Engineer: The surface our nanobody covers on the type III secretion chaperone SycN spans a helix bearing acidic and hydrophobic side chains, a neighbouring strand and turn, and the C-terminal tail.

The target is: MTPHEMLDALSRRTGAALSFNGDGLCRLRFDGRFIVDLEVADEEDAIWLYARLGPLPAGEPGRALMERMMRAHCLGRESGNTLFGLDGEELMAFARVAAAGAGEDTLFTALEDFLDVLAHWADELQQGRWPAP

The starting binder is: QVQLQESGGGLVQPGGSLRLSCAASGFGISLNYMYWVRQAPEKGLEWVSTITPRGRYIYYKDSVKGRFTVSRDNAKNTLYLQMNSLKPEDAAQYYCATTGMVNDGEDYRGQGTQVTVSS

Computed backbone of the complex, before any changes:
Amino acid sequence: MTPHEMLDALSRRTGAALSFNGDGLCRLRFDGRFIVDLEVADEEDAIWLYARLGPLPAGEPGRALMERMMRAHCLGRESGNTLFGLDGEELMAFARVAAAGAGEDTLFTALEDFLDVLAHWADELQQGRWPAP
Amino acid sequence: QVQLQESGGGLVQPGGSLRLSCAASGFGISLNYMYWVRQAPEKGLEWVSTITPRGRYIYYKDSVKGRFTVSRDNAKNTLYLQMNSLKPEDAAQYYCATTGMVNDGEDYRGQGTQVTVSS
Repeated sequence: MTPHEMLDALSRRTGAALSFNGDGLCRLRFDGRFIVDLEVADEEDAIWLYARLGPLPAGEPGRALMERMMRAHCLGRESGNTLFGLDGEELMAFARVAAAGAGEDTLFTALEDFLDVLAHWADELQQGRWPAP
Repeated sequence: QVQLQESGGGLVQPGGSLRLSCAASGFGISLNYMYWVRQAPEKGLEWVSTITPRGRYIYYKDSVKGRFTVSRDNAKNTLYLQMNSLKPEDAAQYYCATTGMVNDGEDYRGQGTQVTVSS
């Protein structure tokens, strides 16, 4: 599939009318608060999923969080295909969904997994509390 | 056209059990964080639990942890709440809830199902 075909498949599966804008970006909101960007890769060979988790906490809490994230990230043991990084002082979660070999549910399944991992690390950043809706 | 419909409430004695169901129609729940909330007389809405889209992570209010179990069946488009060791303070109208995936995300909540706990 192409990235556009992958987004069309997601649109069919969810019943939502989704499209990339002129910059190859489709912005989604989950749970009224999680912004997940879908972006066509520069080579048009993948879709990037990414979300901002928030600023890295100062001091020992931030150091401890980074250590837990690095351990979870090792070989994807606890993060699966989700990657973590810093953009300045902002923690990010992101994943690459390859277009090569993609099927009808590839993007949908990737998004399901990403949202579970995203919720977990957002909760870790908030010290184990799940906010009420 | 979007609907959430709770069922399975009833009258039980303290220590009893109930299993609530929430059937969704008009949308698929697979990409939704799903919530159980409740409302008792003289109280506002109270968060009970949250379950992630695949159900990998489940969060509970401290007072129900160990007694309540949330699950989901995305193929049946249904959310469940198993309530064990029920206490008088658990008596409430129980609602399932979610927020839509679209840009401004609308809050959806069913009509609720009543849970009454009396000796």

Analyst: Every structure and binding outcome here is predicted, not measured. Each design is built on, and ranked against, the best so far: the incumbent.

Engineer: Is the binder mutation G55→Y enhancing, neutral or detrimental for affinity?

Analyst: Strongly detrimental, by prediction. G55 in CDR2 grazes target D116, and with tyrosine no reliable binding pose emerges. The loop may need glycine's small size or flexibility.

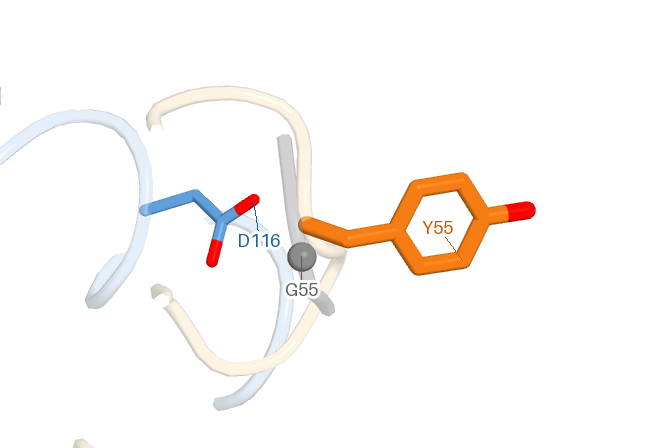
G55→Y beside target D116, with the old residue gray, the new orange and the target blue. In every panel, a dashed line is a polar contact in that particular model; a bond that most other predictions lack is treated as absent in the text.

Engineer: Is G105→T a tighter or looser binder than the incumbent?

Analyst: Tighter, as modelled, so it becomes the incumbent. The CDR3 glycine has no steady contact, whereas threonine brushes target R29 and G32, perhaps extending the interface's edge.

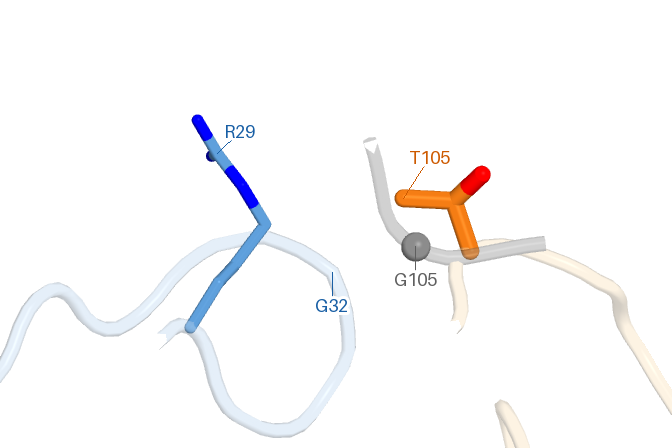
G105→T with target R29 and G32.

Engineer: Does T52→H make a weaker or stronger partner?

Analyst: Much weaker, the prediction says. T52 in CDR2 rests against target D116 and hydrogen-bonds to it. The histidine design cannot be placed with confidence, possibly because the ring is too large.

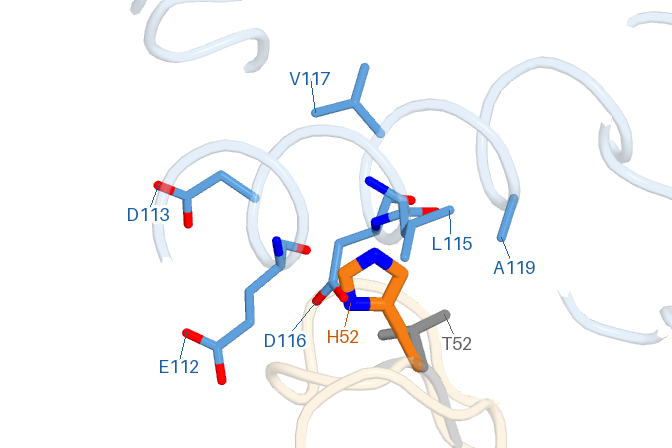
T52→H laid onto the earlier pose, near target L115, D116 and A119.

Engineer: What happens to affinity with T52→I?

Analyst: Predicted affinity falls sharply, again without a dependable pose. Isoleucine is branched like threonine but larger and lacks the hydroxyl, suggesting that target D116 needs a small hydrogen-bond donor here.

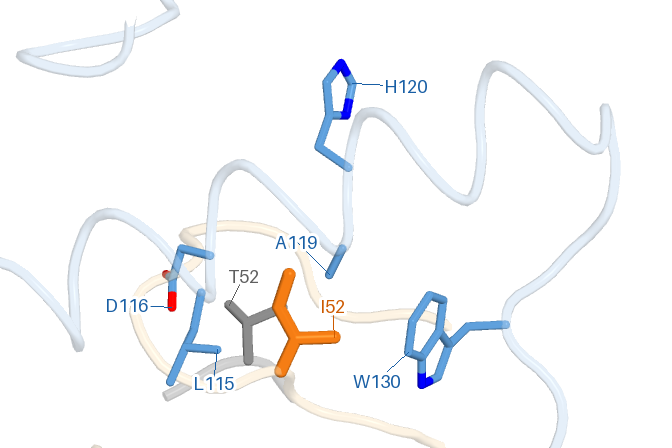
T52→I laid onto the earlier pose, near target D116, A119 and H120.

Engineer: If we make S30→G, do we lose affinity?

Analyst: No, we are predicted to gain it, and the mutation stays. Serine in CDR1 lies against target F108, while glycine only skims F108 and E112, and binder R54 loses its packing on target D116. These contacts don't explain the gain.

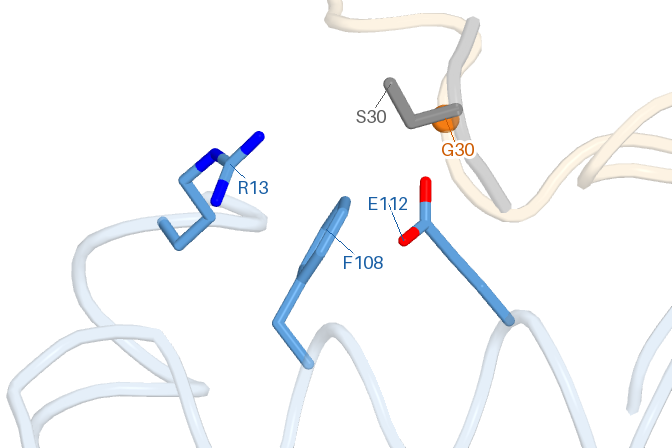
S30→G with target R13, F108 and E112.

Engineer: Does R56→N bind more tightly than the incumbent?

Analyst: No, about as tightly in the model, so R56 remains. This CDR2 arginine hydrogen-bonds to the backbone of target E78. Asparagine bonds to target D116 instead, and both reach D116 through their own backbone. One polar contact may simply replace another.

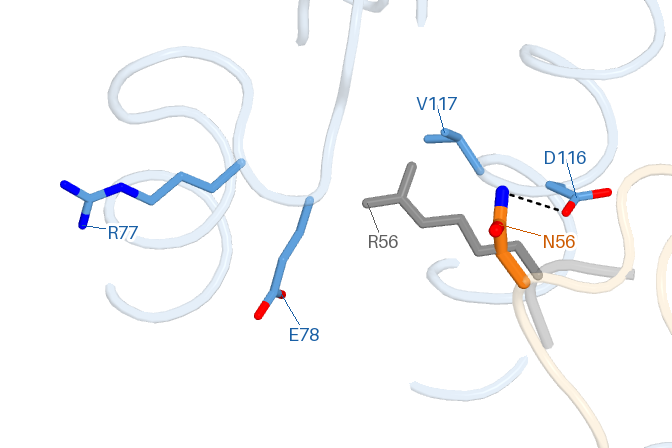
R56→N with target E78 and D116.

Engineer: How would you classify the effect of L31→W + R54→K on affinity?

Analyst: As computed, strongly detrimental. L31 in CDR1 nestles among target F30, F108, L111, E112 and L115. Tryptophan keeps those, reaches L10 and T14, and bonds to the F108 backbone. In CDR2, R54 forms salt bridges with target E112 and D113, while lysine keeps only the latter. Crowding or the lost bridge could be responsible.

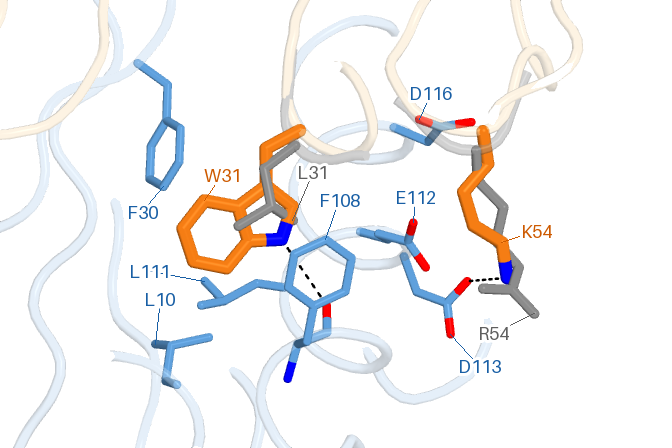
L31→W + R54→K with target F30, F108, E112 and D113.

Engineer: Is L31→W + R54→H tighter or looser than the incumbent?

Analyst: Far looser, by prediction, with no trustworthy pose. Histidine is short and mostly uncharged, a poor substitute in arginine's salt bridges, but its effect cannot be separated from tryptophan's.

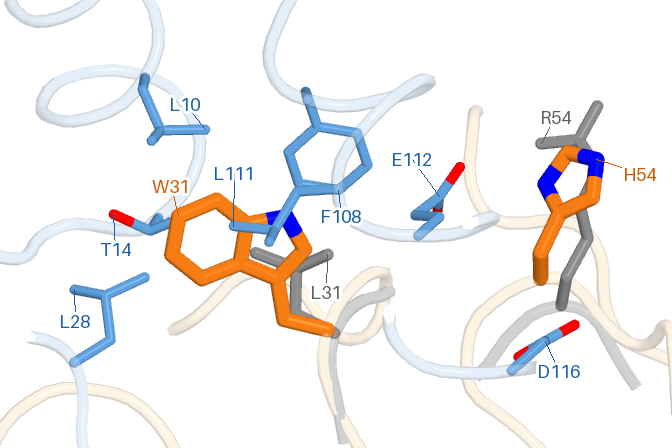
L31→W + R54→H with target F108, L111, E112 and D116.

Engineer: Is D104→N + D107→L a weaker or stronger partner?

Analyst: Stronger, it appears from the model, and both mutations carry forward. Neither CDR3 aspartate holds a steady contact, whereas N104 grazes target G32 and L107 sits against target P133. Nearby, binder T50 gains a hydrogen bond to the backbone of target P131, while binder V102 loses one to target R29. Covering the proline may help, as may shedding negative charge near an acidic target, but neither mutation can be credited alone.

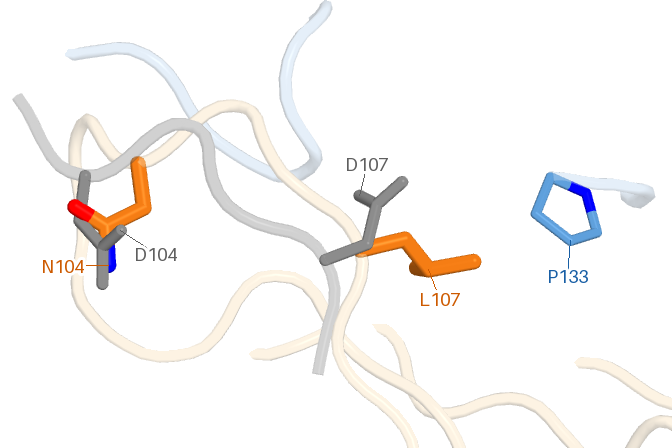
D104→N + D107→L with target P133.

Engineer: What happens to affinity when Y33→R is introduced?

Analyst: It is predicted to fall steeply. Y33 in CDR1 touches target D31, F34, L115, A119 and W130 and hydrogen-bonds to the L115 backbone. Arginine yields no convincing pose, probably because a flexible, charged chain suits this largely hydrophobic site poorly.

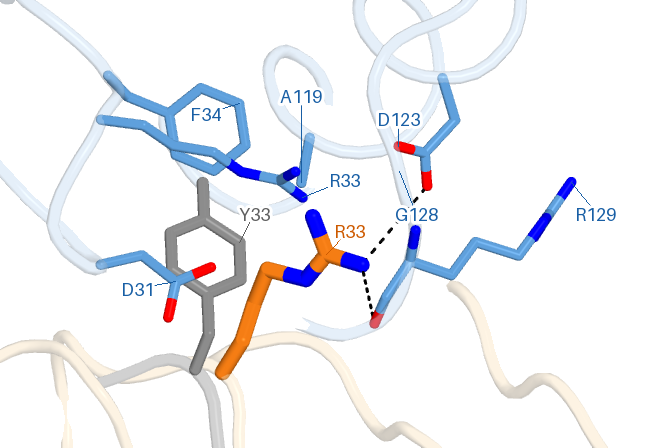
Y33→R with target D31, F34 and A119.

Engineer: Do we lose affinity with P53→R?

Analyst: Yes, computed affinity drops a long way. P53 in CDR2 leans on target L115, and the arginine design has no reliable placement. Proline plausibly both shapes the loop and offers a compact nonpolar surface.

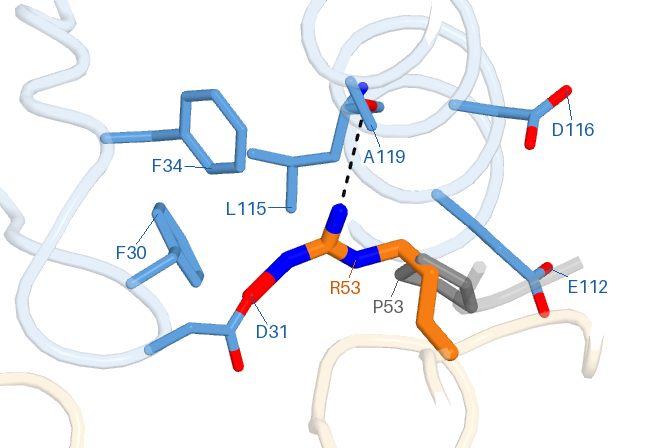
P53→R with target E112, L115 and D116.

Engineer: Does T105→R bind more tightly than the incumbent?

Analyst: No, far less tightly, as modelled. In the incumbent, T105 rests on target G32, but arginine finds no lasting contact. Binder M101 also shifts from target G15 to T14. Since threonine outranks both glycine and arginine, a modest side chain seems to fit this turn best.

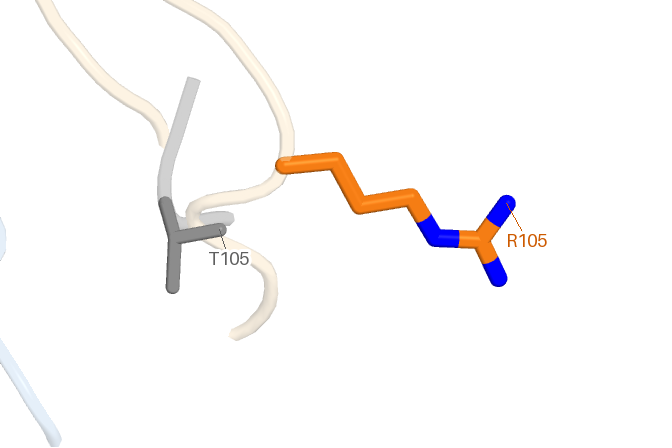
T105→R, with the old binder laid onto the new pose and no target residue near enough to draw.

Engineer: Is R54→K alone enhancing, neutral or detrimental?

Analyst: Detrimental, the prediction says. Lysine retains the salt bridge to target D113 and the backbone bond to D116, but loses E112 and the packing on D116. Arginine's broad charged group apparently spans two acids better. The drop is larger when L31→W accompanies it, hinting that tryptophan also costs something, though the incumbents differ.

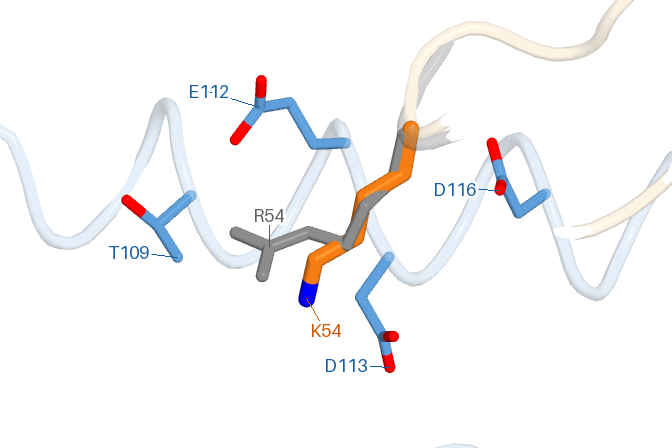
R54→K with target E112, D113 and D116.

Engineer: Relative to the incumbent, is G30→K tighter or looser?

Analyst: It is expected to be far looser. Glycine lightly touches target F108 and E112, and lysine leaves the pose unresolved, despite the nearby acid. With glycine also beating serine, room or backbone freedom seems to matter more than charge.

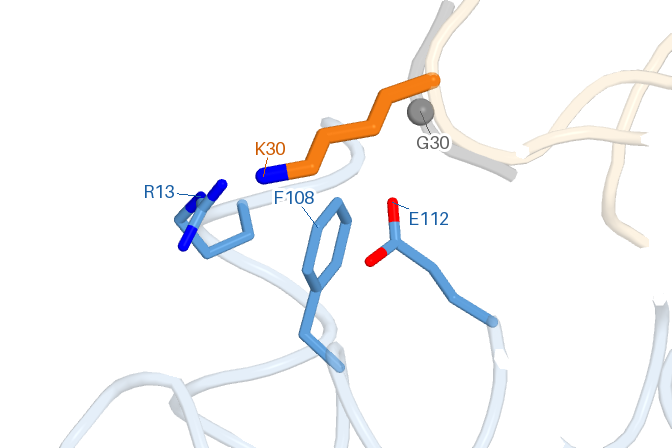
G30→K with target R13, F108 and E112.

Engineer: Does Y33→S give a weaker or stronger partner?

Analyst: Much weaker, by prediction. Serine hydrogen-bonds to target D31 but gives up F34, L115, A119 and W130. Taken with the arginine result, this suggests that polar contacts cannot replace the aromatic ring.

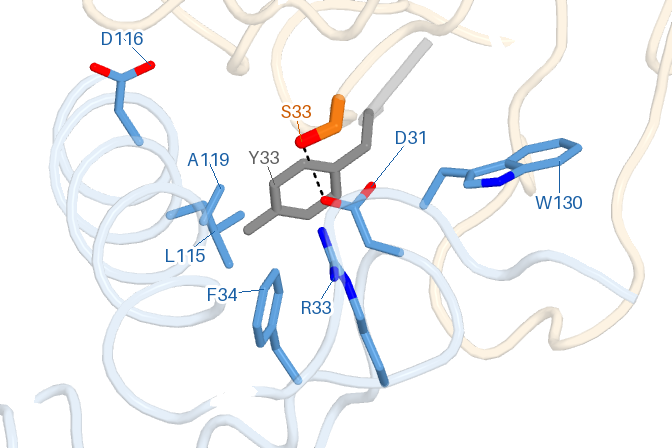
Y33→S with target D31, F34, L115 and W130.

Engineer: What does T52→K do to affinity?

Analyst: Modelled affinity falls heavily. Lysine could in principle pair with target D116, threonine's hydrogen-bond partner, yet no credible pose results. Histidine, isoleucine and lysine are all larger than threonine, so space is probably limiting.

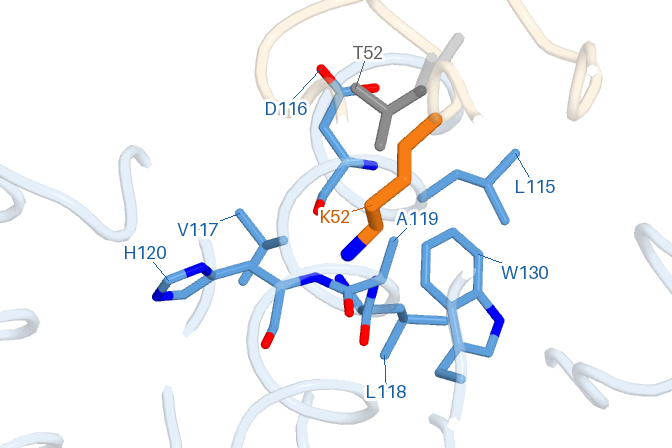
T52→K laid onto the earlier pose, near target D116, A119 and W130.

Engineer: If we make G55→R, do we lose affinity?

Analyst: Yes, a great deal, as computed. The incumbent's G55 makes a backbone hydrogen bond to target D116, which arginine keeps. However, binder Y33, W47 and T50 lose contacts with target W130, P133 and P131, respectively. As with tyrosine, a large side chain here may distort the loop and unsettle the wider fit.

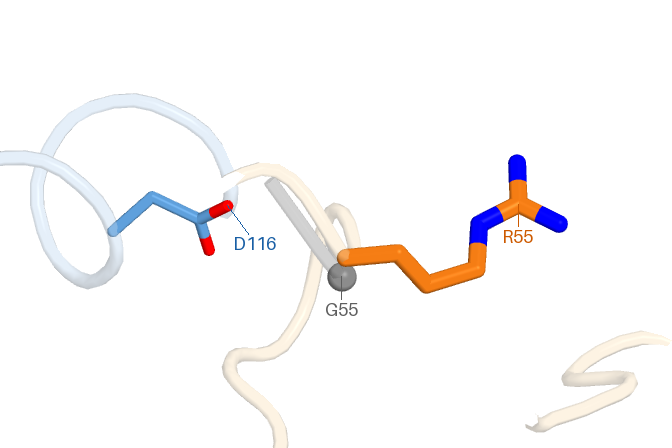
G55→R beside target D116.

Engineer: Which design ranks highest overall?

Analyst: The one carrying S30→G + D104→N + G105→T + D107→L. It is predicted to bind far better than the start, with a confidently modelled interface.

Its sequence is: QVQLQESGGGLVQPGGSLRLSCAASGFGIGLNYMYWVRQAPEKGLEWVSTITPRGRYIYYKDSVKGRFTVSRDNAKNTLYLQMNSLKPEDAAQYYCATTGMVNNTELYRGQGTQVTVSS

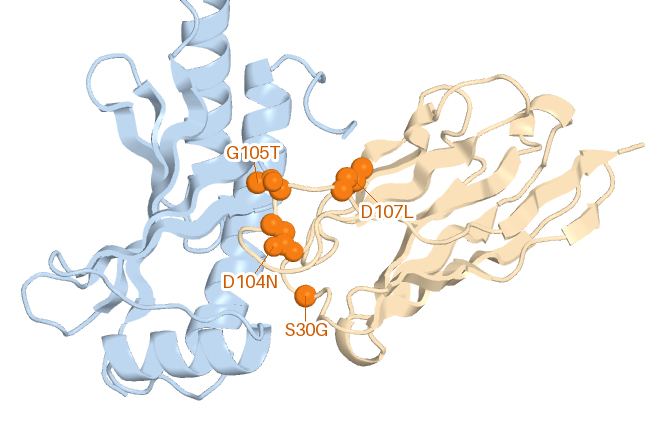
The whole final complex, with the target pale blue, the binder pale orange and side chains that differ from the start as orange spheres.

Engineer: So what does this target want from a binder?

Analyst: On the helix's hydrophobic patch around target L115, the predictions favor leucine at binder position 31, a tyrosine ring at 33 and proline at 53. For its acidic side, they favor arginine at 54, bridging target E112 and D113, and a small hydroxyl-bearing threonine at 52 for target D116, which the CDR2 backbone also holds. Position 56 accepts arginine or asparagine.

Binder W47, T50 and Y59 cover the target's tail. In CDR3, the predictions prefer a compact threonine at 105 against target G32, and asparagine at 104 together with leucine at 107 over two aspartates.

They favor glycine at binder positions 30 and 55, and argue against bulky replacements there or at 52, 53 and 105, and possibly tryptophan at 31. Although the surface is acidic, positive charge alone is no shortcut: every design that introduces a lysine or arginine is predicted to bind less well.